# Tuning a minibinder against a TnsA-like endonuclease

The starting design is an 82-residue minibinder that lays two helices against its target, a TnsA-like heteromeric transposase endonuclease subunit from Streptomyces, or possibly one domain of it. Every structure and binding outcome here is a computed estimate, not a measurement.

Target sequence: MGTAVSAPVRLGVRRGDEAVVEDLEWPSVSLGPLREARPWRAFRWHKEQQHHWGAYWSVTMGDHVICESRLELGRLLFADFAPEVRHIVAQPFLPEVDIDGKVRKHIPDYLLLTDEGPLVVDVKPQHRLHKPEVALTFAWTREAVTSRGWQYEVWSEPIPIVPADR

Starting binder: MSRRDRERAEQLYREMQEIFLEAVDFNFAAINTLNALDPEDEDDARAIYNLNEEVIRRFLRWTREFREKLAEYEEIQRRARQ

Predicted starting complex, target first:
Amino acid sequence: MGTAVSAPVRLGVRRGDEAVVEDLEWPSVSLGPLREARPWRAFRWHKEQQHHWGAYWSVTMGDHVICESRLELGRLLFADFAPEVRHIVAQPFLPEVDIDGKVRKHIPDYLLLTDEGPLVVDVKPQHRLHKPEVALTFAWTREAVTSRGWQYEVWSEPIPIVPADR
Amino acid sequence: MSRRDRERAEQLYREMQEIFLEAVDFNFAAINTLNALDPEDEDDARAIYNLNEEVIRRFLRWTREFREKLAEYEEIQRRARQ
């Protein structure tokens, strides 16, 4: 018998009012609180506020969105360029799951609210996708996200845009 | 699709690619510059303010231009499918 995810996905959310809510049941959480969620890691980032890391000004949001890498910047640009993307939440929640008796946690990079529904995005360089821990994390995250009928995307290096291509 | 429409769509695609590449390069250069500046230094604080203002102006323009080109590109593609 193969091992399946045997317990419901649990969820932590940092709310817009800064309260942390934990142990939510993933299947029942509504989009309203998620739309207003604050970035999970940015709280610790602000406590070290001598660096200007991660500030991308988003046209869609009319405000800054946390960006922790060049690859994340590229994904945010495509989100802003896509008119069907209406709202962008960085580091929107902390799902946790029990797999084979071990609790695993992951913070997705973005939640995009689009005309076609919610899209959860993880950003990872292509050369790191083969690492076992990365593959495991994205596999159970995809299962959790798609179980709600939402879309899940792993974004790697952008489609090659070769400006001098003959 | 007509030859004229095909050529226009190809031009729009290239122009959209150029906007994306410019935006990526500019934003990373801006982030690197901001990370090297000290907000408690008077001259650096002024540079931070000016760069942030330029970031906003450029991204508003690039996003508008990209969306306009995308809309025309999609209109051409839609006409070709009827």

On the binder's first helix, Phe20, Ala23, Val24, Asn27 and Phe28 cover a helical stretch of the target from Arg70 to Phe81, while Asp25 forms a salt bridge with that arginine. The second helix rests on target Tyr56, Trp57, Val59 and Phe81.

All mutations are in the binder. Each variant is built from and compared with the baseline, the best design so far.

## Arg67→Lys

Does Arg67→Lys weaken or strengthen the association with the target?

Result: It is predicted to weaken it. Arg67, on the second helix, hydrogen-bonds to the backbone of target Asp80, whereas the variant has no reliable placement. Lysine keeps the charge, so arginine's reach or bonding geometry may matter.

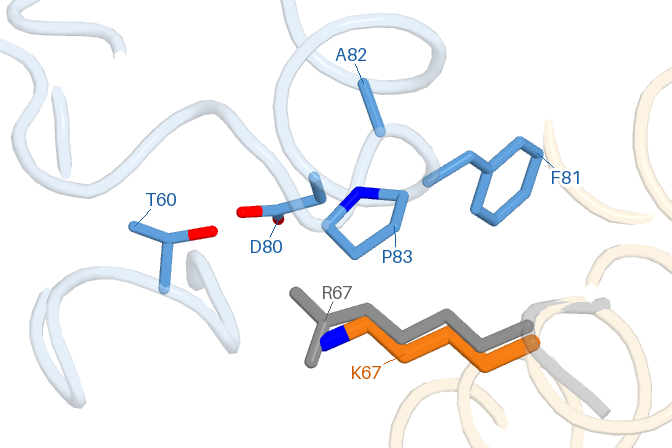
Arg67→Lys overlaid on the baseline pose, with the old side chain gray, the new one orange, and target residues including Asp80 and Phe81 blue. The close-ups each come from a single predicted structure, whose polar contacts are dashed; the text counts only contacts that most of the models share.

## Asn27→Ile

Does Asn27→Ile retain, exceed or fall short of the baseline's binding?

Result: Predicted binding falls short. Asn27, on the first helix, sits against target Leu73, but with isoleucine the docking becomes uncertain. A branched, nonpolar side chain may fit poorly despite that hydrophobic neighbor.

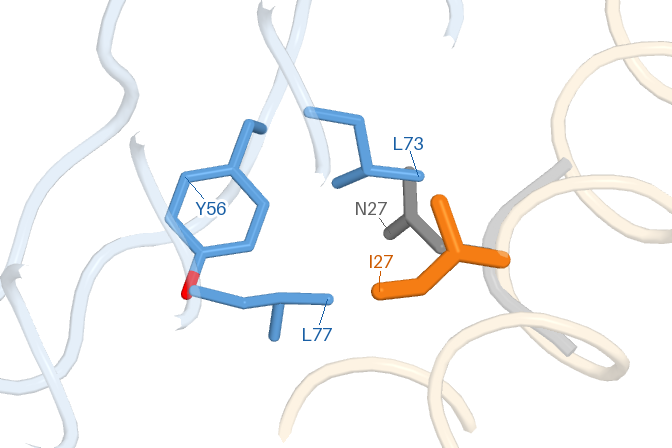
Asn27→Ile overlaid on the baseline pose beside target Tyr56, Leu73 and Leu77.

## Thr63→Phe

What happens to binding with Thr63→Phe?

Result: It likely goes down in the prediction. Thr63 tucks against target Val59 and Phe81, and the variant finds no convincing position. There may be too little room under the second helix for a ring.

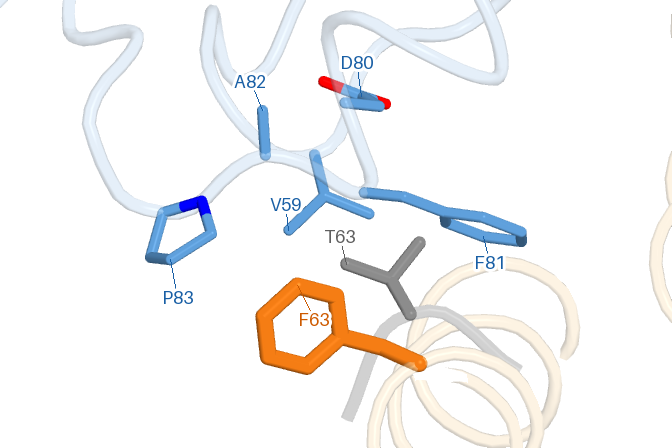
Thr63→Phe near target Val59 and Phe81.

## Asn27→Leu

Does Asn27→Leu loosen or tighten the association?

Result: It is expected to loosen it. Asparagine's contact with target Leu73 again gives way to an uncertain arrangement. Leucine branches differently from isoleucine, so lost polarity is a plausible common cause.

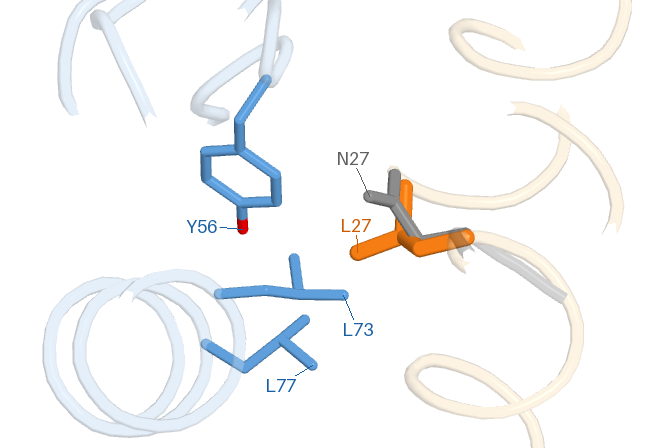
Asn27→Leu superimposed on the baseline, with target Tyr56, Leu73 and Leu77.

## Asn27→Phe + Phe28→Gln

Does Asn27→Phe + Phe28→Gln match, beat or trail the baseline?

Result: It trails in modelled binding. Both original residues touch target Leu73, and Phe28 also meets target Arg70. The variant cannot be placed reliably, and the effects of its mutations cannot be separated here.

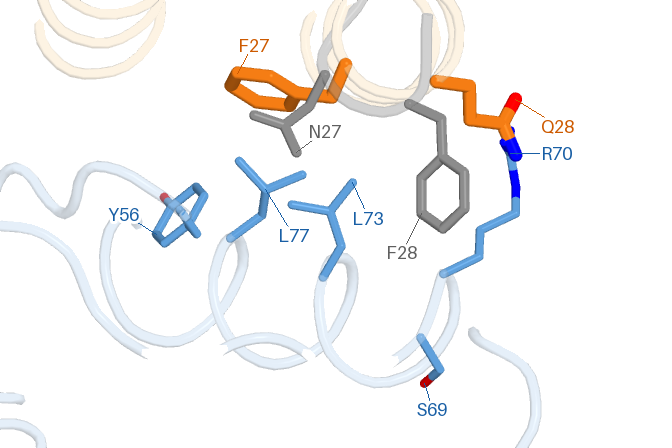
Asn27→Phe + Phe28→Gln overlaid on the baseline pose near target Tyr56, Arg70 and Leu73.

## Tyr13→Leu + Val24→Leu

How does binding respond to Tyr13→Leu + Val24→Leu?

Result: It is predicted to rise, and both first-helix mutations enter the baseline. Val24 touches target Leu77, while Leu24 also reaches target Arg70 and Leu73. Tyr13 has no steady target contact, and Leu13 only grazes target Ile161. Fuller packing at position 24 is a plausible explanation, but neither mutation is tested alone.

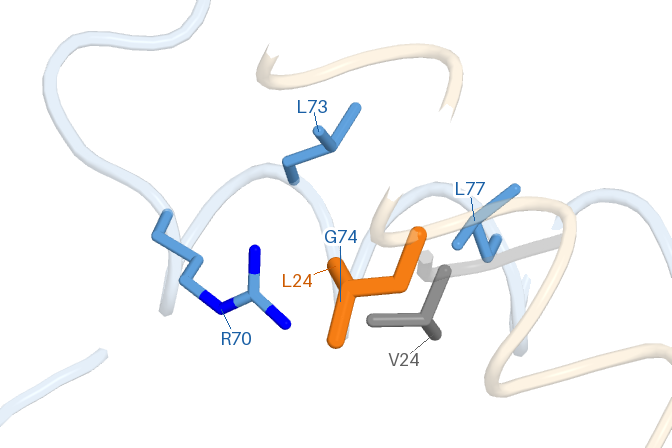
Val24→Leu beside target Arg70, Leu73, Gly74 and Leu77.

## Phe28→Gln

Does Phe28→Gln alone weaken or strengthen the association?

Result: It weakens the predicted association sharply. Phe28 lies against target Arg70, and with glutamine no dependable pose emerges. A neutral amide apparently cannot make up for the ring's packing.

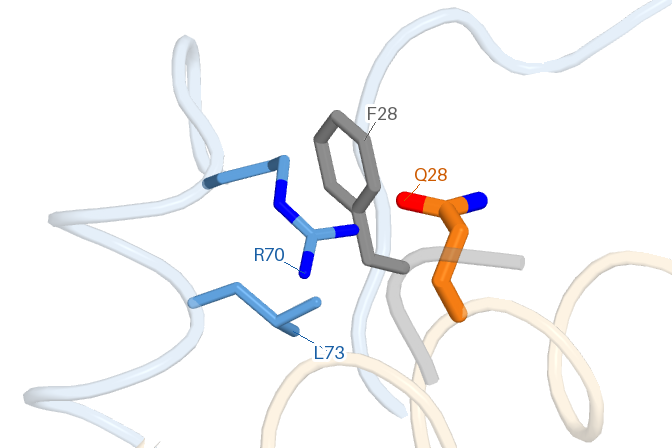
Phe28→Gln with target Arg70 and Leu73.

## Phe66→Trp

Does Phe66→Trp retain, exceed or fall short of the baseline's binding?

Result: Computed binding falls short. Tryptophan keeps phenylalanine's contact with target Phe81 and adds target Ile161, but binder Thr63, a helical turn away, loses target Val59. The larger ring may gain its contact by disturbing nearby packing.

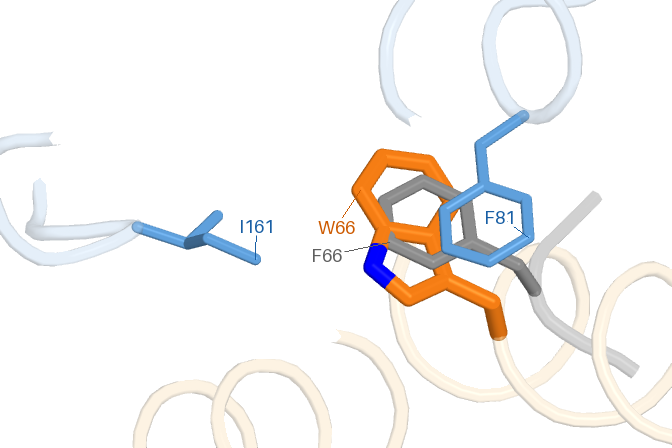
Phe66→Trp beside target Phe81 and Ile161.

## Ile56→Leu

What happens to binding with Ile56→Leu?

Result: It is predicted to drop steeply. Ile56, on the second helix, rests on target Trp57, while the variant lacks a credible docking. These side chains are isomers, which suggests that shape matters here.

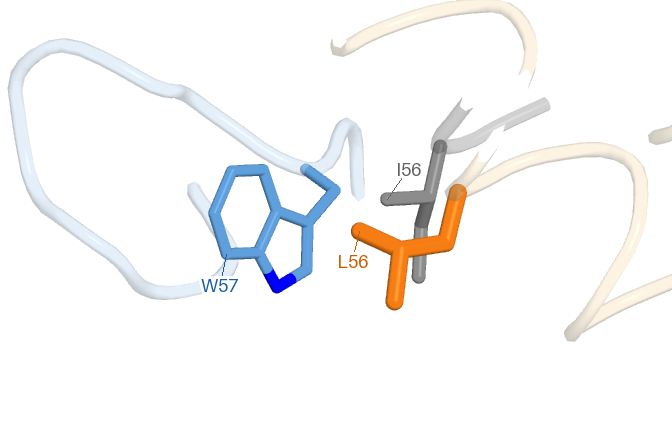
Ile56→Leu next to target Trp57.

## Arg67→Val + Leu70→Val

Does Arg67→Val + Leu70→Val weaken or strengthen the association?

Result: It greatly weakens the modelled association, leaving the pose unresolved. Binder Arg67 bonds to the target's Asp80 backbone and contacts its Pro83, while binder Leu70 brushes target Phe81 and Pro83. Valine's side chain cannot make that hydrogen bond, although either mutation could be responsible.

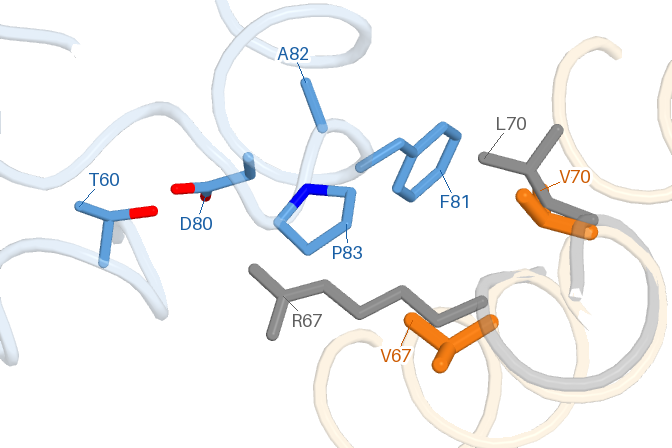
Arg67→Val + Leu70→Val superimposed on the baseline near target Asp80, Phe81 and Pro83.

## Leu70→Lys

Does Leu70→Lys match, beat or trail the baseline?

Result: It trails far behind in predicted binding, with no trustworthy placement. Binder Leu70 only skims target Phe81 and Pro83, so its contacts do not explain such a large loss.

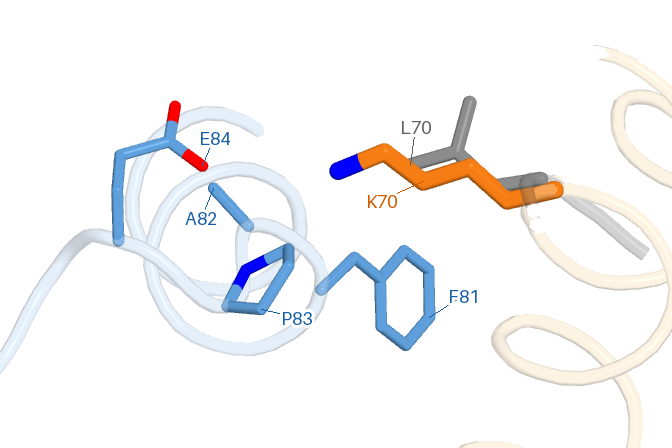
Leu70→Lys overlaid on the baseline pose beside target Phe81, Pro83 and Glu84.

## Phe28→Glu

How does binding respond to Phe28→Glu?

Result: It is predicted to rise greatly, and Glu28 joins the baseline. Like phenylalanine, glutamate lies against target Arg70, but it also forms a salt bridge with it. Elsewhere, binder Pro39 gains contact with target His51. Since the similarly sized glutamine fares poorly, the negative charge probably makes the difference.

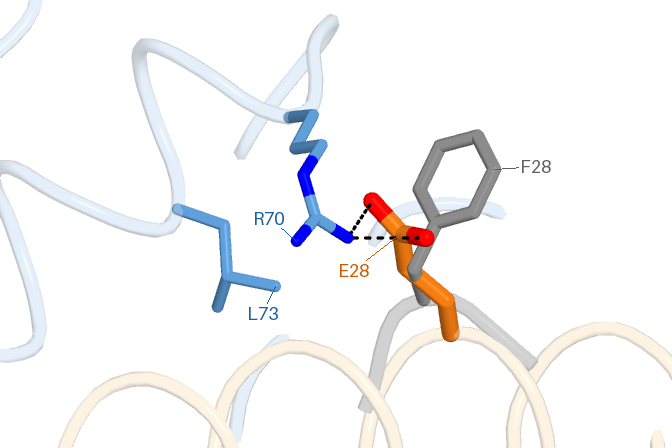
Phe28→Glu with target Arg70 and Leu73.

## Asn27→Trp + Arg67→Ala

Does Asn27→Trp + Arg67→Ala loosen or tighten the association?

Result: It is expected to loosen it severely. In this baseline, Asn27 hydrogen-bonds to the target's Ala55 backbone and touches its Leu73. Arg67 bonds to the target's Asp80 backbone and meets its Phe81 and Pro83. The variant has no clear pose, perhaps because both helices lose a polar anchor, though each mutation's share is unknown.

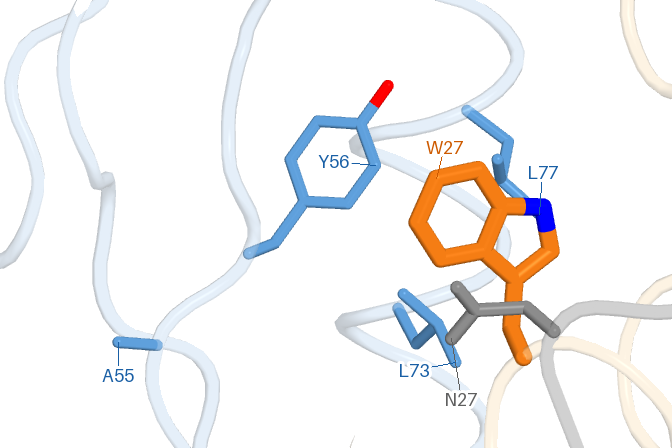
Asn27→Trp near target Ala55, Tyr56, Leu73 and Leu77.

## Gln17→Leu

Does Gln17→Leu retain, exceed or fall short of the baseline's binding?

Result: Computed binding falls far short. Gln17, on the first helix, meets a target loop, touching Ile161 and hydrogen-bonding to the Val162 backbone. Leucine contacts target Pro160 instead, and binder Pro39 loses target His51. The amide may help align the binder with this loop.

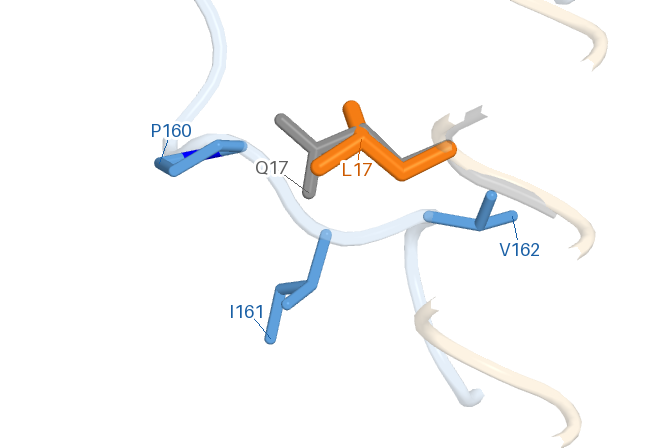
Gln17→Leu beside target Pro160, Ile161 and Val162.

## Phe59→Asn

What happens to binding with Phe59→Asn?

Result: Predicted binding goes up, and Asn59 enters the baseline. This second-helix position trades packing against target Tyr56 and Leu77 for a hydrogen bond to the backbone of target Trp57. That residue lies in a strand, whose backbone may suit a small amide better than a ring.

Other shifts could contribute. Binder Met16 and Leu70 gain target Val162, binder Phe20 moves from target Pro158 to Ile159, and binder Pro39 loses target His51.

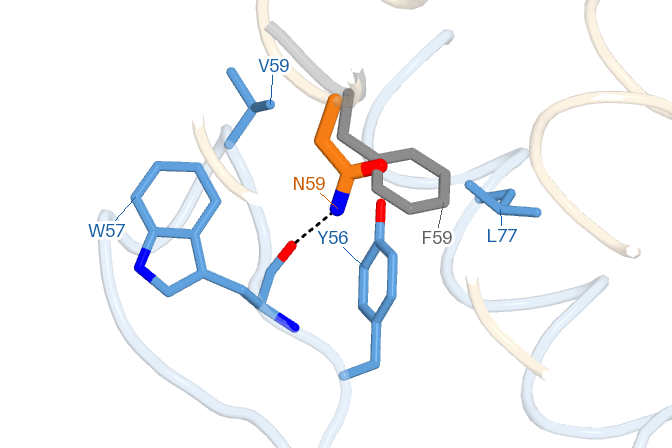
Phe59→Asn with target Tyr56, Trp57, Val59 and Leu77.

## Leu60→Trp

Does Leu60→Trp weaken or strengthen the association?

Result: It is predicted to do neither, so the baseline keeps leucine. Either side chain rests on target Trp57 and Val59. Binder Trp62 gains contact with target Phe81, but the extra bulk brings no evident benefit.

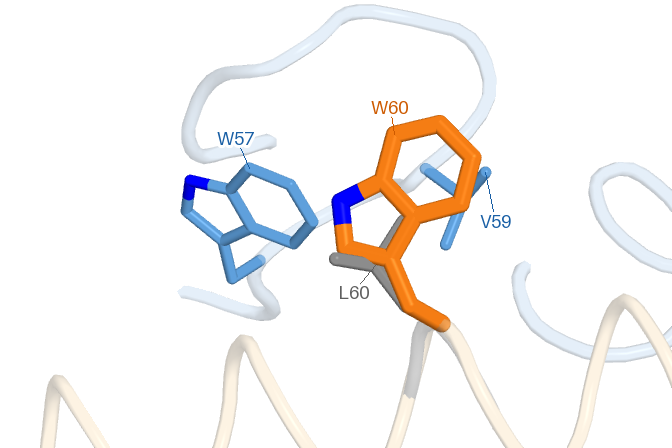
Leu60→Trp beside target Trp57 and Val59.

## The final design

The best design carries Tyr13→Leu + Val24→Leu + Phe28→Glu + Phe59→Asn. Its predicted binding is far better than the starting design's, and its interface is modelled with confidence.

Final binder: MSRRDRERAEQLLREMQEIFLEALDFNEAAINTLNALDPEDEDDARAIYNLNEEVIRRNLRWTREFREKLAEYEEIQRRARQ

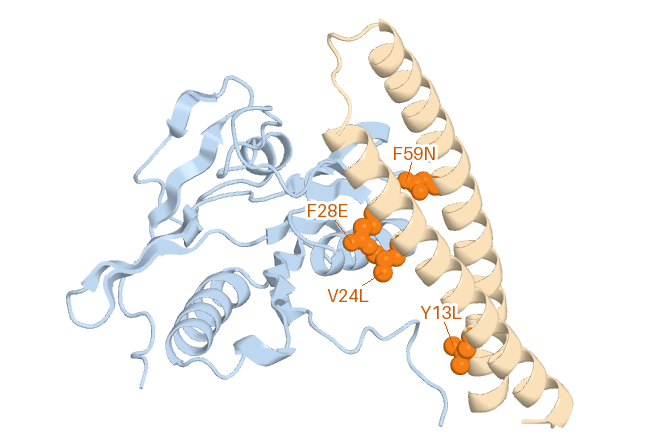
The final complex, with the target pale blue, the binder pale orange, and side chains that differ from the start as orange spheres.

## What this target wants

The predictions favor a hydrophobic center, with binder Phe20, Ala23 and Leu24 covering the target helix around Leu77, although the benefit of Leu24 is seen only together with Leu13. On the second helix, they favor Ile56 against target Trp57, leucine or tryptophan at position 60, and Thr63 and Phe66 against target Phe81.

Around that center, they favor specific polar partners. Binder Asp25 and Glu28 pair with target Arg70, while binder Asn59 and Arg67 hydrogen-bond to the target backbone. The amides of binder Gln17 and Asn27 also look worth keeping, though in the final model they only make packing contacts.

The predictions argue against hydrophobic replacements at binder positions 17 and 27, glutamine at 28, added aromatic bulk at 63 or 66, and lysine at 70. Even the conservative swaps Ile56→Leu and Arg67→Lys lower expected binding, suggesting that this surface needs a matching shape as well as matching chemistry.